# Designing a minibinder against an archaeal O-methyltransferase, edit by edit

Target, ubiquinone biosynthesis O-methyltransferase from Archaea (the sequence may be one domain of it): MRSPIYWSGWAYRAAMHAVHGKSLGRRYAHITGFISKGDRVLDVGCGTGTLQSHLKGNEYLGIDLNEDFIRYAKGKKRNVEVRDALKFRNYGDYDVCVMMDFLHHINPKHGGFVKRVLSQVKKKVIICEPFEVPGRHSLAKKFINFIDDDGMNHSGEWMEKGELIRFYEGLHPARIDEISQAVIAVIETKNNGNGGGHNGHRRAPETDSLKT

Binder, a 74-residue minibinder, starting sequence: LEVPEINVDDDTTLDELKEQFHAVLDVYFDAIEELDELDDEEADERTEEELEVLEIMVEAQREVSAREAAEAAA

Predicted structure:
């Protein structure tokens, strides 16, 4: 049995995408401008994995909880998995982590989550979040209220623009840019493969199965 | 935008309904990925069409969920 979160989640994202779709190409172009050839990329909340199609052959993994998004993305031969980002532990394997339209789904855990990822990812975290604009979303909000009338699945609330920028500033980003009704922050980590003691004592393989 | 038919009558099996739903999802996601190639006027018109298709998809999802719940209760 599919949960109400499952079908409401994709419908909400699809409705927001339909309202803002013409700006998505500009957001992808901006984000990929901060990703170097040869970077390993983790896409958190990847949706249909469209970011991979804008990369230049980078190693890529997209993770999302929505099985319908992942089914579609795998049909496009994108490298994606059904995974809970809050439980994912291999952030240190990646040079760049992208969080596009993701954090507002995990409030109030979003701040702690981002800080944990920053402590592991080798080079940078790129966050792209929409912000609420009075009046512009009235049609989309009416439609979302129609699809969410069961009260069983709550889409995350978008932050107001000022609140979002204050959240980004607390992360000490290298830059913040506004692109077509979204704000994008790039936060550099400088973990460079030494971050978090990778390889340090991982050679003790017989101890991992005994943990409780 | 060519949208596959969804048939929700009593003769449609749950598996057939799910297959029809996935076919509509594929068309919808393909359309979303094409938006970058449209001018602003075409994009606005396509957005309205996509919202109409999304409503159909939501109703189909509700029918699938209702039938799954009914089958689990039996």
């Amino acid at each position: 049995m599919r949960s109400p979160i499952y079908w409401s989640g994709w419908a909400y994202r699809a409705a927001m995408h339909a309202v803002h779709g013409k700006s998505l190409g500009r957001r992808y172009a901006h984000i990929t401008g901060f990703i170097s050839k040869g970077d390993r990329v983790l896409d958190v909340g990847c949706g249909t994995g469209t970011l991979q199609s804008h990369l230049k052959g980078n190693e890529y993994l997209g993770i999302d909880l929505n099985e319908d998004f992942i089914r579609y993305a795998k049909g496009k031969k994108r490298n994606v998995e059904v995974r809970d980002a809050l439980k994912f532990r291999n952030y240190g394997d990646y040079d760049v982590c992208v969080m596009m339209d993701f954090l507002h789904h995990i409030n109030p855990k979003h701040g702690g989550f981002v800080k944990r990822v920053l402590s592991q990812v080798k080079k940078k975290v790129i966050i792209c979040e929409p912000f609420e604009v009075p009046g512009r979303h009235s049609l989309a909000k009416k439609f979302i209220n129609f699809i969410d009338d069961d009260g069983m699945n709550h889409s995350g609330e978008w932050m107001e623009k000022g609140e979002l920028i204050r959240f980004y500033e607390g992360l000490h980003p290298a830059r913040i840019d506004e692109i077509s009704q979204a704000v994008i922050a790039v936060i550099e980590t400088k973990n460079n493969g030494n971050g978090g003691g990778h390889n340090g004592h991982r050679r003790a393989p017989e101890t991992d199965s005994l943990k409780t | 935008l060519e949208v596959p038919e969804i048939n929700v009558d009593d003769d449609t099996t749950l598996d057939e309904l799910k297959e029809q739903f996935h076919a509509v999802l594929d068309v919808y996601f393909d359309a979303i990925e094409e938006l970058d190639e449209l001018d602003d006027e075409e994009a606005d018109e396509r957005t309205e069409e996509e919202l109409e298709v999304l409503e159909i998809m939501v109703e189909a999802q509700r029918e699938v969920s209702a039938r799954e719940a009914a089958e689990a209760a039996a």

All the structures here, and every claim about better or worse binding, come out of a structure prediction model; nothing has been measured at the bench.

The binder lays two helices against the target. The site is mostly helical and has three characters. There is a greasy, aromatic part: W7, W10, A14, A15, A18, L139, F143, F146 and I147. There is a charged and polar edge: D68, R71, Y72, K76 and R78, with T50 close by. Finally, there is a tight corner around G21, K22 and G25.

In the starting model, binder helix 1 runs along the charged edge. Its D26 forms a salt bridge with R71, D30 with K76 and E33 with R78, while F29 packs on T48, F69 and Y72. Helix 2 covers the greasy part, with L51 and L54 on the alanines and F143, and Q61 at W7 and W10.

Each trial edits the working design, meaning the best one so far, and is compared with it. An edit is carried forward only if it scores above that design.

## 1. D36->E

This edit is predicted to be neutral, so the working design stays as it is. D36 sits near the end of helix 1, where its side chain H-bonds to the backbone of the target's G25. The longer glutamate leaves G25, packs on the target's Y28 and H-bonds to its H54. The acid is kept and one polar contact replaces another, which probably explains the small effect.

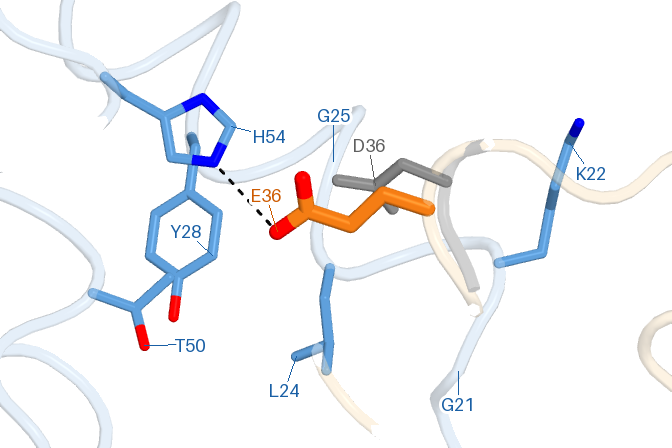
Binder D36->E, old side chain gray and new one orange, with the target's G21, K22, L24, G25, Y28, T50 and H54 in blue. Throughout, dashed lines are the polar contacts of just the one model drawn; the text goes by what most predictions agree on, which may be fewer bonds.

## 2. L51->P/M57->F

Together these two helix 2 edits are predicted to bind more weakly, and neither is kept. L51 packs on the target's A15, A18, L139 and F143, and M57 packs on W10. The model finds no placement of the edited binder that it trusts, so the new contacts can't be read. Proline inside a helix tends to break it, so L51->P is a plausible culprit, but the trial doesn't separate the two edits.

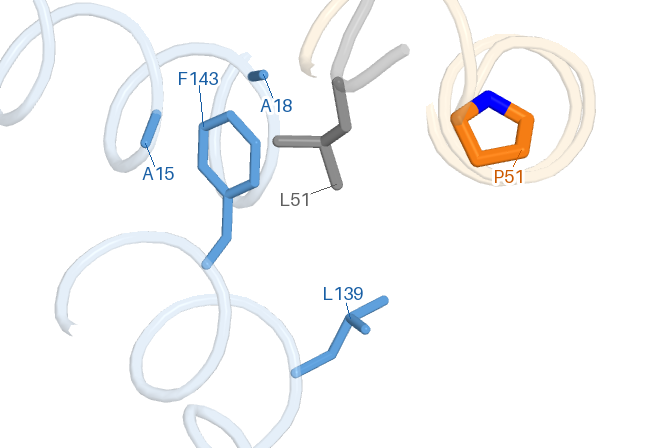
Binder L51->P, laid onto the earlier design's pose, with the target's A15, A18, L139 and F143.

## 3. I32->V/D36->P

The pair scores above the working design, and both edits are carried forward. Both positions are on helix 1. I32 packs on the target's H17 and A18; the smaller V32 keeps only H17. P36 can't replace the side-chain H-bond that D36 made to the backbone of G25, and it has no steady contact of its own. Elsewhere, V58 picks up F146, while the binder's Y28 loses its H-bond to the backbone of A14, L35 loses G21 and R62 loses its H-bond to the backbone of I147. That is mostly loss, so the contacts don't explain the gain. It does suggest that the G25 H-bond is dispensable.

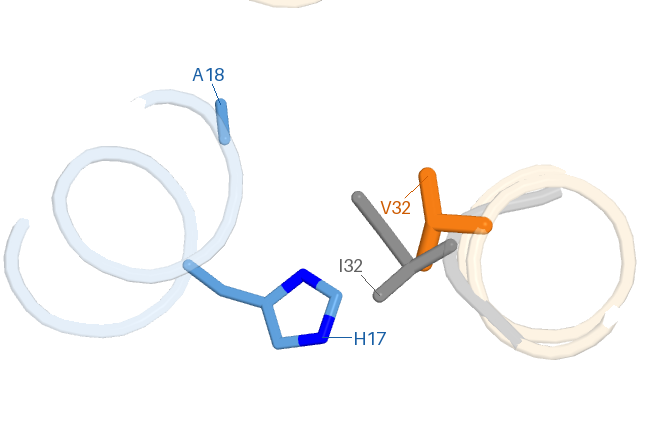
Binder I32->V, with the target's H17 and A18.

## 4. H22->Y/A43->V

This pair scores far below the working design, and both edits are dropped. H22, on helix 1, packs on the target's R71 and H-bonds to it through its own backbone. A43, at the start of helix 2, packs on K22. The model can't settle on a pose for the variant, so there are no new contacts to examine. Both replacements are bulkier than the originals, and crowding is a possible reason, though which edit matters more is unknown.

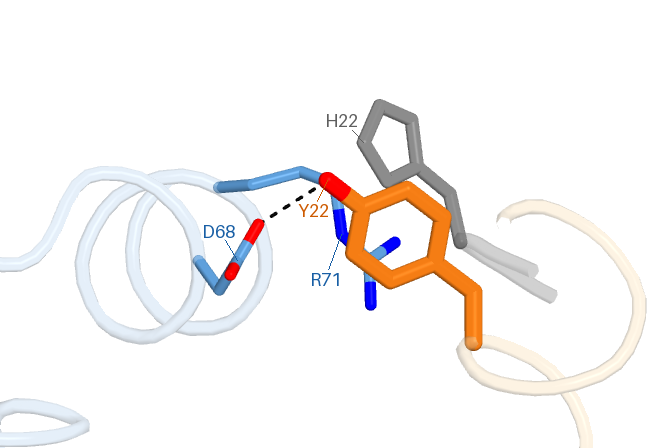
Binder H22->Y, with the target's D68 and R71.

## 5. Q61->L

On its own, this helix 2 edit is predicted to be strongly deleterious, and Q61 stays. The glutamine packs on the target's W7 and W10 and H-bonds to W10. Leucine could still pack against the tryptophans but can't make that H-bond, which may be part of the cost. With no trustworthy pose for the variant, that remains a guess.

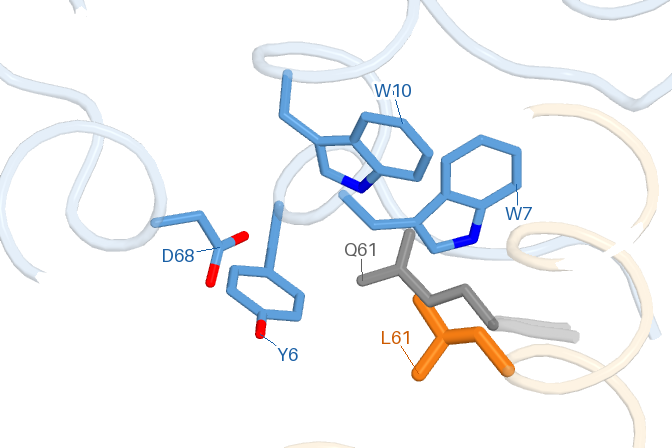
Binder Q61->L, laid onto the earlier design's pose, with the target's Y6, W7, W10 and D68.

## 6. E37->W

Tryptophan here is predicted to bind more weakly, so E37 is retained. This residue lies at the end of helix 1 and makes only marginal contact with the target's R26. W37 finds no steady partner either, yet the whole binder shifts. F21 comes off W10, H22 loses its backbone H-bond to R71 and A43 leaves K22. A large aromatic side chain with nothing to pack on is a likely liability.

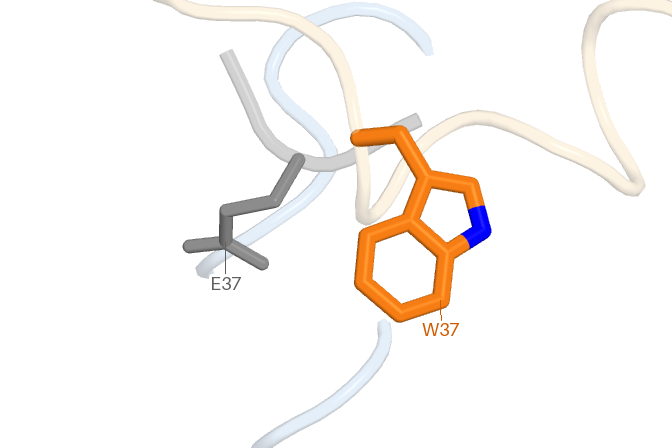
Binder E37->W, with the old binder laid onto the new pose; no target residue is close enough to be drawn.

## 7. L25->Q

This edit scores above the working design, and Q25 is carried forward. Position 25 is on helix 1, where the leucine packs on the target's W10 and D68. The glutamine still packs on D68 and now H-bonds to both D68 and R71. V58 loses W10 and F143 in exchange. A polar side chain beside two charged residues is a sensible match, and that may be what helps.

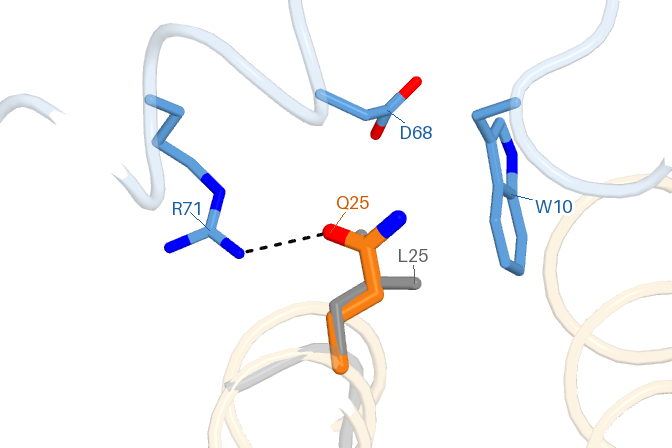
Binder L25->Q, with the target's W10, D68 and R71.

## 8. E50->L

Leucine at this helix 2 position is predicted to be beneficial and joins the working design. E50 packs on the target's A18, and L50 does the same. The likely advantage is that a nonpolar side chain suits an alanine better than a charged one does. Around it, the binder's Y28 regains A14, both by packing and by an H-bond to its backbone, and D30 gains a backbone H-bond to Y72. E33 loses its H-bond to Y72, and T47 no longer packs on V19.

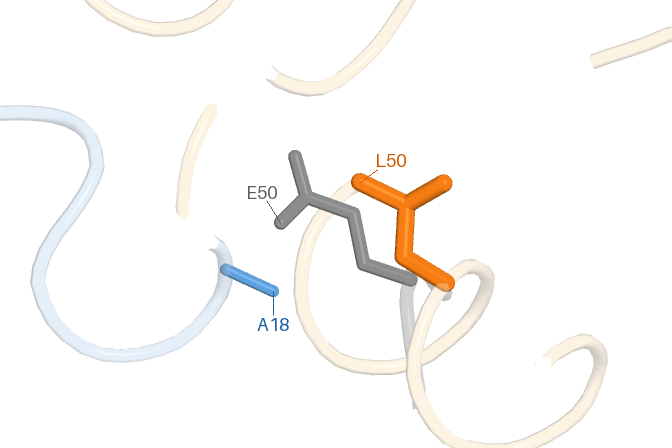
Binder E50->L, with the target's A18.

## 9. F21->Y/L50->D/L54->F

The triple edit scores far below the working design, and none of it is kept. On helix 1, F21 packs on the target's W10, whereas Y21 H-bonds to D68 instead. On helix 2, D50 hardly reaches A14 after L50 had packed on A18, and F54 holds W10 and F143 but gives up A14 and A15. The pose moves as well, costing V32 its contact with A18 and L35 its contact with G21. Putting a charge at position 50 probably hurts, but the three edits can't be told apart here.

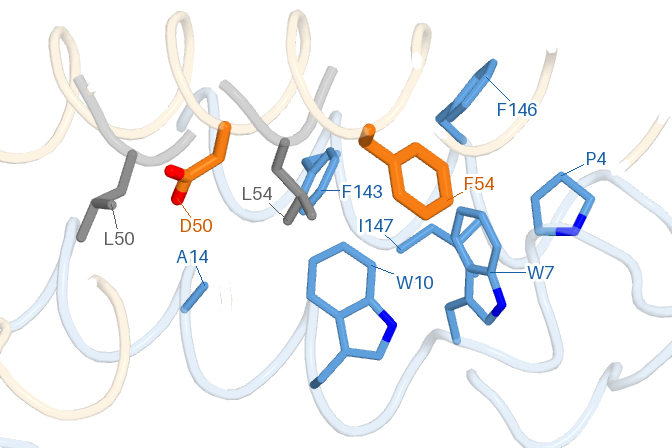
Binder L54->F and L50->D, with the target's P4, W7, W10, A14, F143, F146 and I147.

## 10. Q25->L/E59->A

This pair is predicted to be neutral, and the working design keeps Q25 and E59. L25 still packs on the target's D68 but loses the H-bond to R71. On helix 2, residue 59 only grazes F146, as glutamate or as alanine. Restoring the leucine might have been expected to cost something after trial 7. Either the value of Q25 depends on its surroundings or E59->A offsets the loss, and the contacts don't say which.

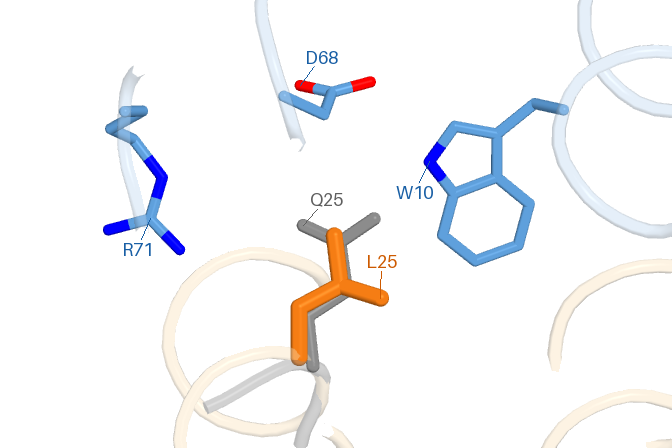
Binder Q25->L, with the target's W10, D68 and R71.

## 11. D26->N/L35->P/E55->R

Together these are predicted to bind far more weakly, and all three are rejected. On helix 1, D26 has a salt bridge with the target's R71; the uncharged N26 only brushes R71 and Y72. P35 still packs on A18 and G21 and adds L24. On helix 2, E55 packs on F143 and F146, while R55 has no steady contact. The pose shifts too. Losing the charge pairing with R71 is a reasonable suspect, but not an isolated one.

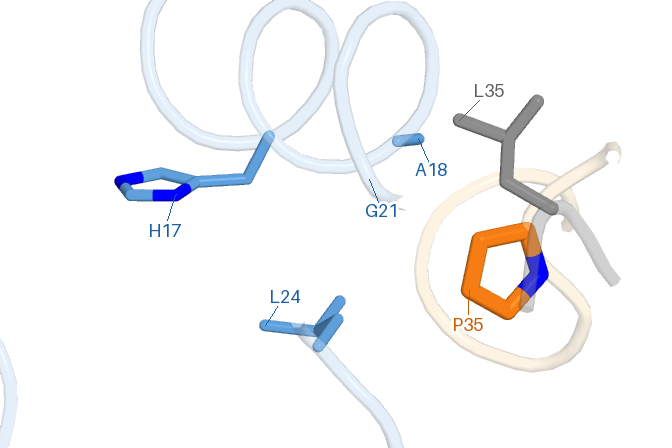
Binder L35->P, with the target's H17, A18, G21 and L24.

## 12. L50->N

Asparagine scores below leucine here, so L50 stays. Where the leucine packs on the target's A18, N50 scarcely meets it. L35 and T47 also lose their packing on A18, and F21 leaves W10. A polar side chain facing an alanine is probably a poor fit.

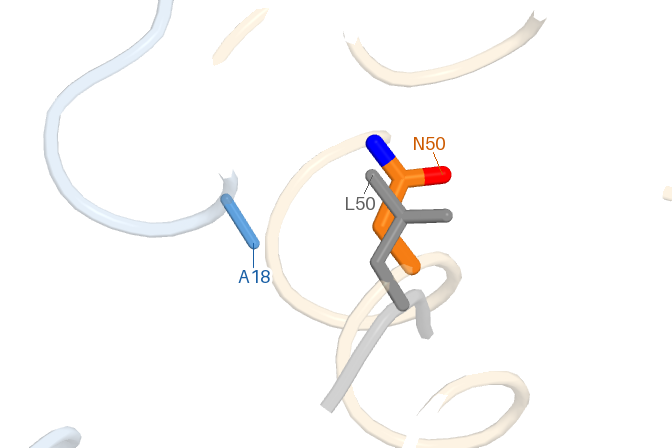
Binder L50->N, with the target's A18.

## 13. E33->K/L35->V

This helix 1 pair is predicted to be strongly deleterious, and neither edit is kept. E33 H-bonds to the target's T50 and forms a salt bridge with R78. K33 instead places a positive charge near K76 and R78, where like charges repel. V35 is shorter than leucine, loses A18 and only grazes G21 and K22. The charge reversal is the more obvious problem, though the valine may contribute.

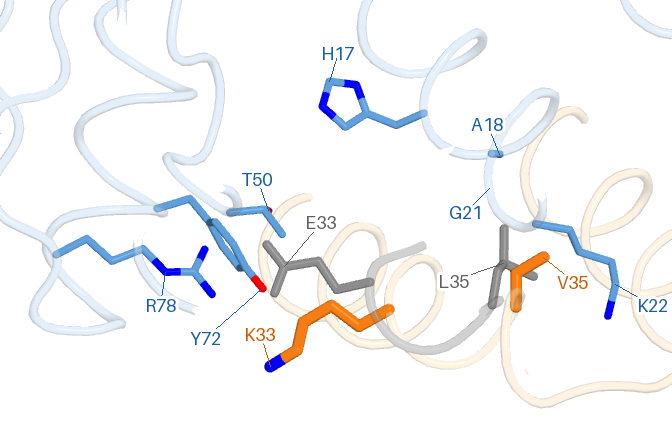
Binder E33->K and L35->V, with the target's H17, A18, G21, K22, T50, Y72 and R78.

## 14. E37->S

Serine here is predicted to be neutral, and E37 remains. Neither side chain has a steady contact with the target, which fits the lack of effect. The changes elsewhere are mixed: R62 gains a salt bridge with D149, while F21 loses W10 and D30 no longer packs on Y72.

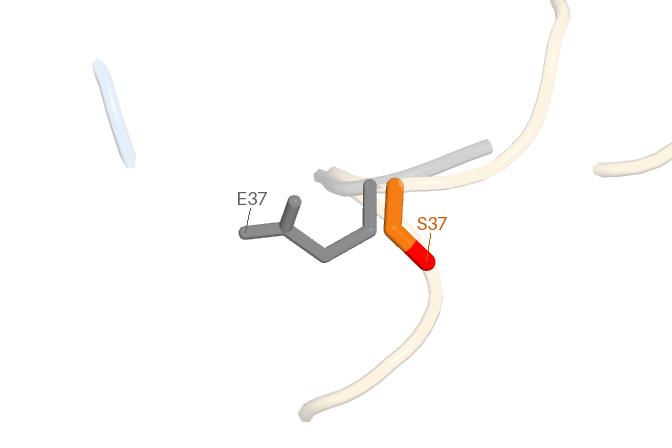
Binder E37->S; no target residue is close enough to be drawn.

## 15. L50->P

Proline at position 50 is predicted to bind more weakly, and the working design keeps its leucine. The packing on the target's A18 disappears, P50 finds nothing steady and the pose shifts, with V32 leaving A18 and L35 leaving G21. A proline in the middle of helix 2 probably disturbs the helix as well as removing the contact.

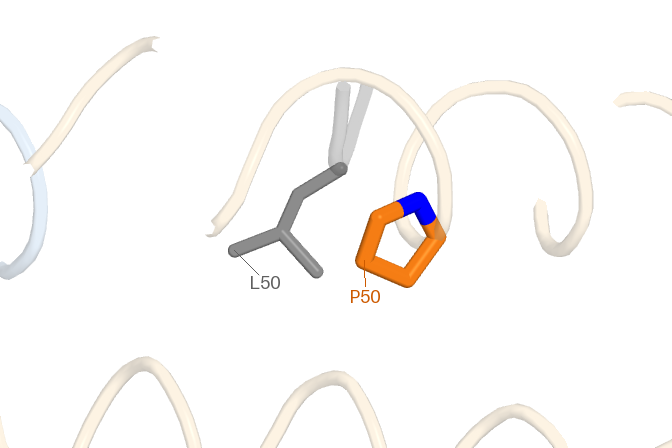
Binder L50->P, with the old binder laid onto the new pose; no target residue is close enough to be drawn.

## 16. K18->I/E59->A/Q61->L

The triple edit scores above the working design, and all three changes are carried forward. On helix 1, K18 has no steady contact, whereas I18 packs on the target's R2 and W7. On helix 2, L61 keeps W7 but gives up W10 and its H-bond, and A59 touches nothing steadily. Nearby, L14 packs on R2 and D15 forms a salt bridge with it. The new nonpolar contact with W7 may help offset the lost H-bond. Q61->L fared badly alone in an earlier background, so its success here seems to depend on context.

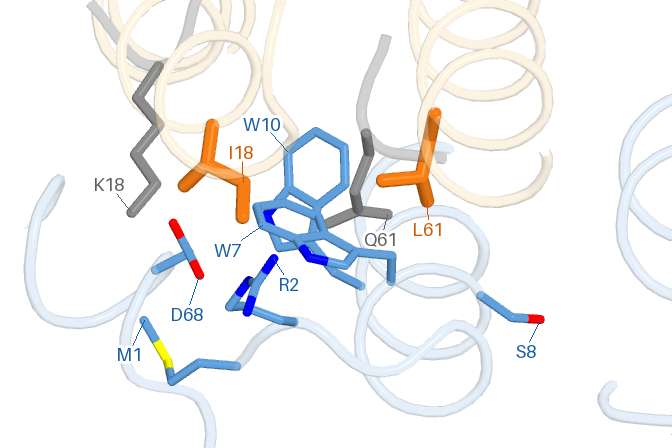
Binder Q61->L and K18->I, with the target's M1, R2, W7, S8, W10 and D68.

## 17. F29->H

Histidine here scores far below the working design, and F29 stays. This helix 1 phenylalanine packs on the target's W10, A14, H17, T48, F69 and Y72, more partners than most binder residues have. Histidine is smaller and more polar, so it probably fills that greasy spot poorly. No trustworthy pose emerges to show what replaces the contacts.

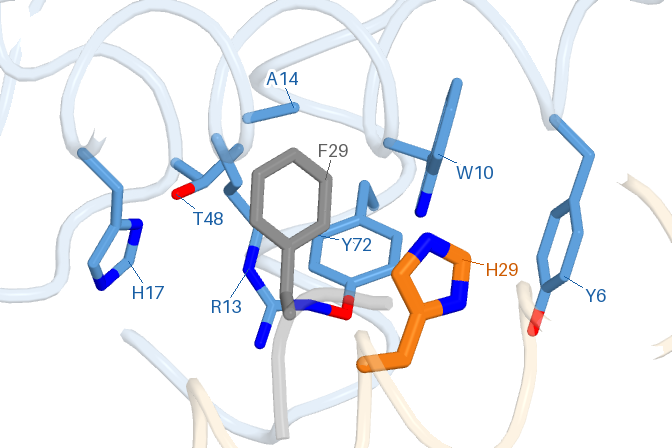
Binder F29->H, with the target's Y6, W10, R13, A14, H17, T48 and Y72.

## The final design

The best design is the one from trial 16, predicted to bind far more tightly than the start. It carries K18->I, L25->Q, I32->V, D36->P, E50->L, E59->A and Q61->L.

Final binder sequence: LEVPEINVDDDTTLDELIEQFHAVQDVYFDAVEELPELDDEEADERTEELLEVLEIMVAALREVSAREAAEAAA

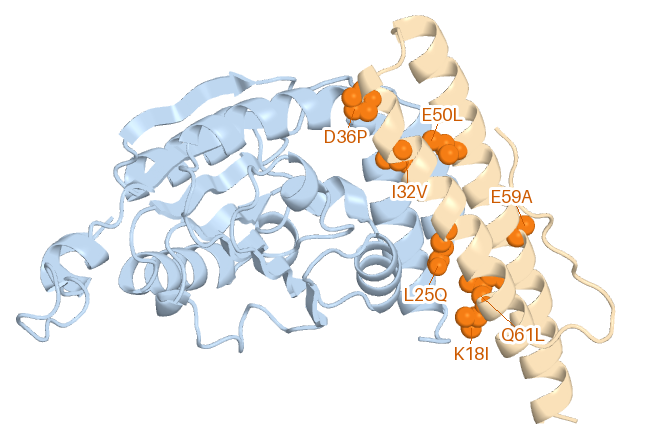
The whole final complex, target pale blue and binder pale orange, with the side chains that differ from the start as orange spheres.

## What this target wants from a binder

The predictions favor a helix 1 that is acidic where it meets the target's basic edge. D26 faces R71, D30 faces K76 and E33 faces R78. The trials that removed the charge at 26 or reversed it at 33 both fell far, though other edits came along each time. Between these acids, keep a large aromatic at 29, where histidine alone did great harm.

Helix 2 should stay nonpolar where it meets the alanines and F143, through L50, L51 and L54. Position 50 is the best tested: leucine beat glutamate, asparagine and proline in single edits, and aspartate failed in company. Avoid proline within this helix.

Near the target's R2 and W7, isoleucine at 18 and leucine at 61 work as part of a set, but leucine at 61 is risky by itself. Glutamine at 25 helped once, yet returning to leucine alongside E59->A cost nothing clear, so treat it as a mild preference. Position 36 doesn't seem to need its acid. Position 37 tolerates a small polar residue but not tryptophan.

Finally, don't judge a design by one contact. F21 lost its packing on W10 in weaker variants, in neutral ones and in the last successful trial alike.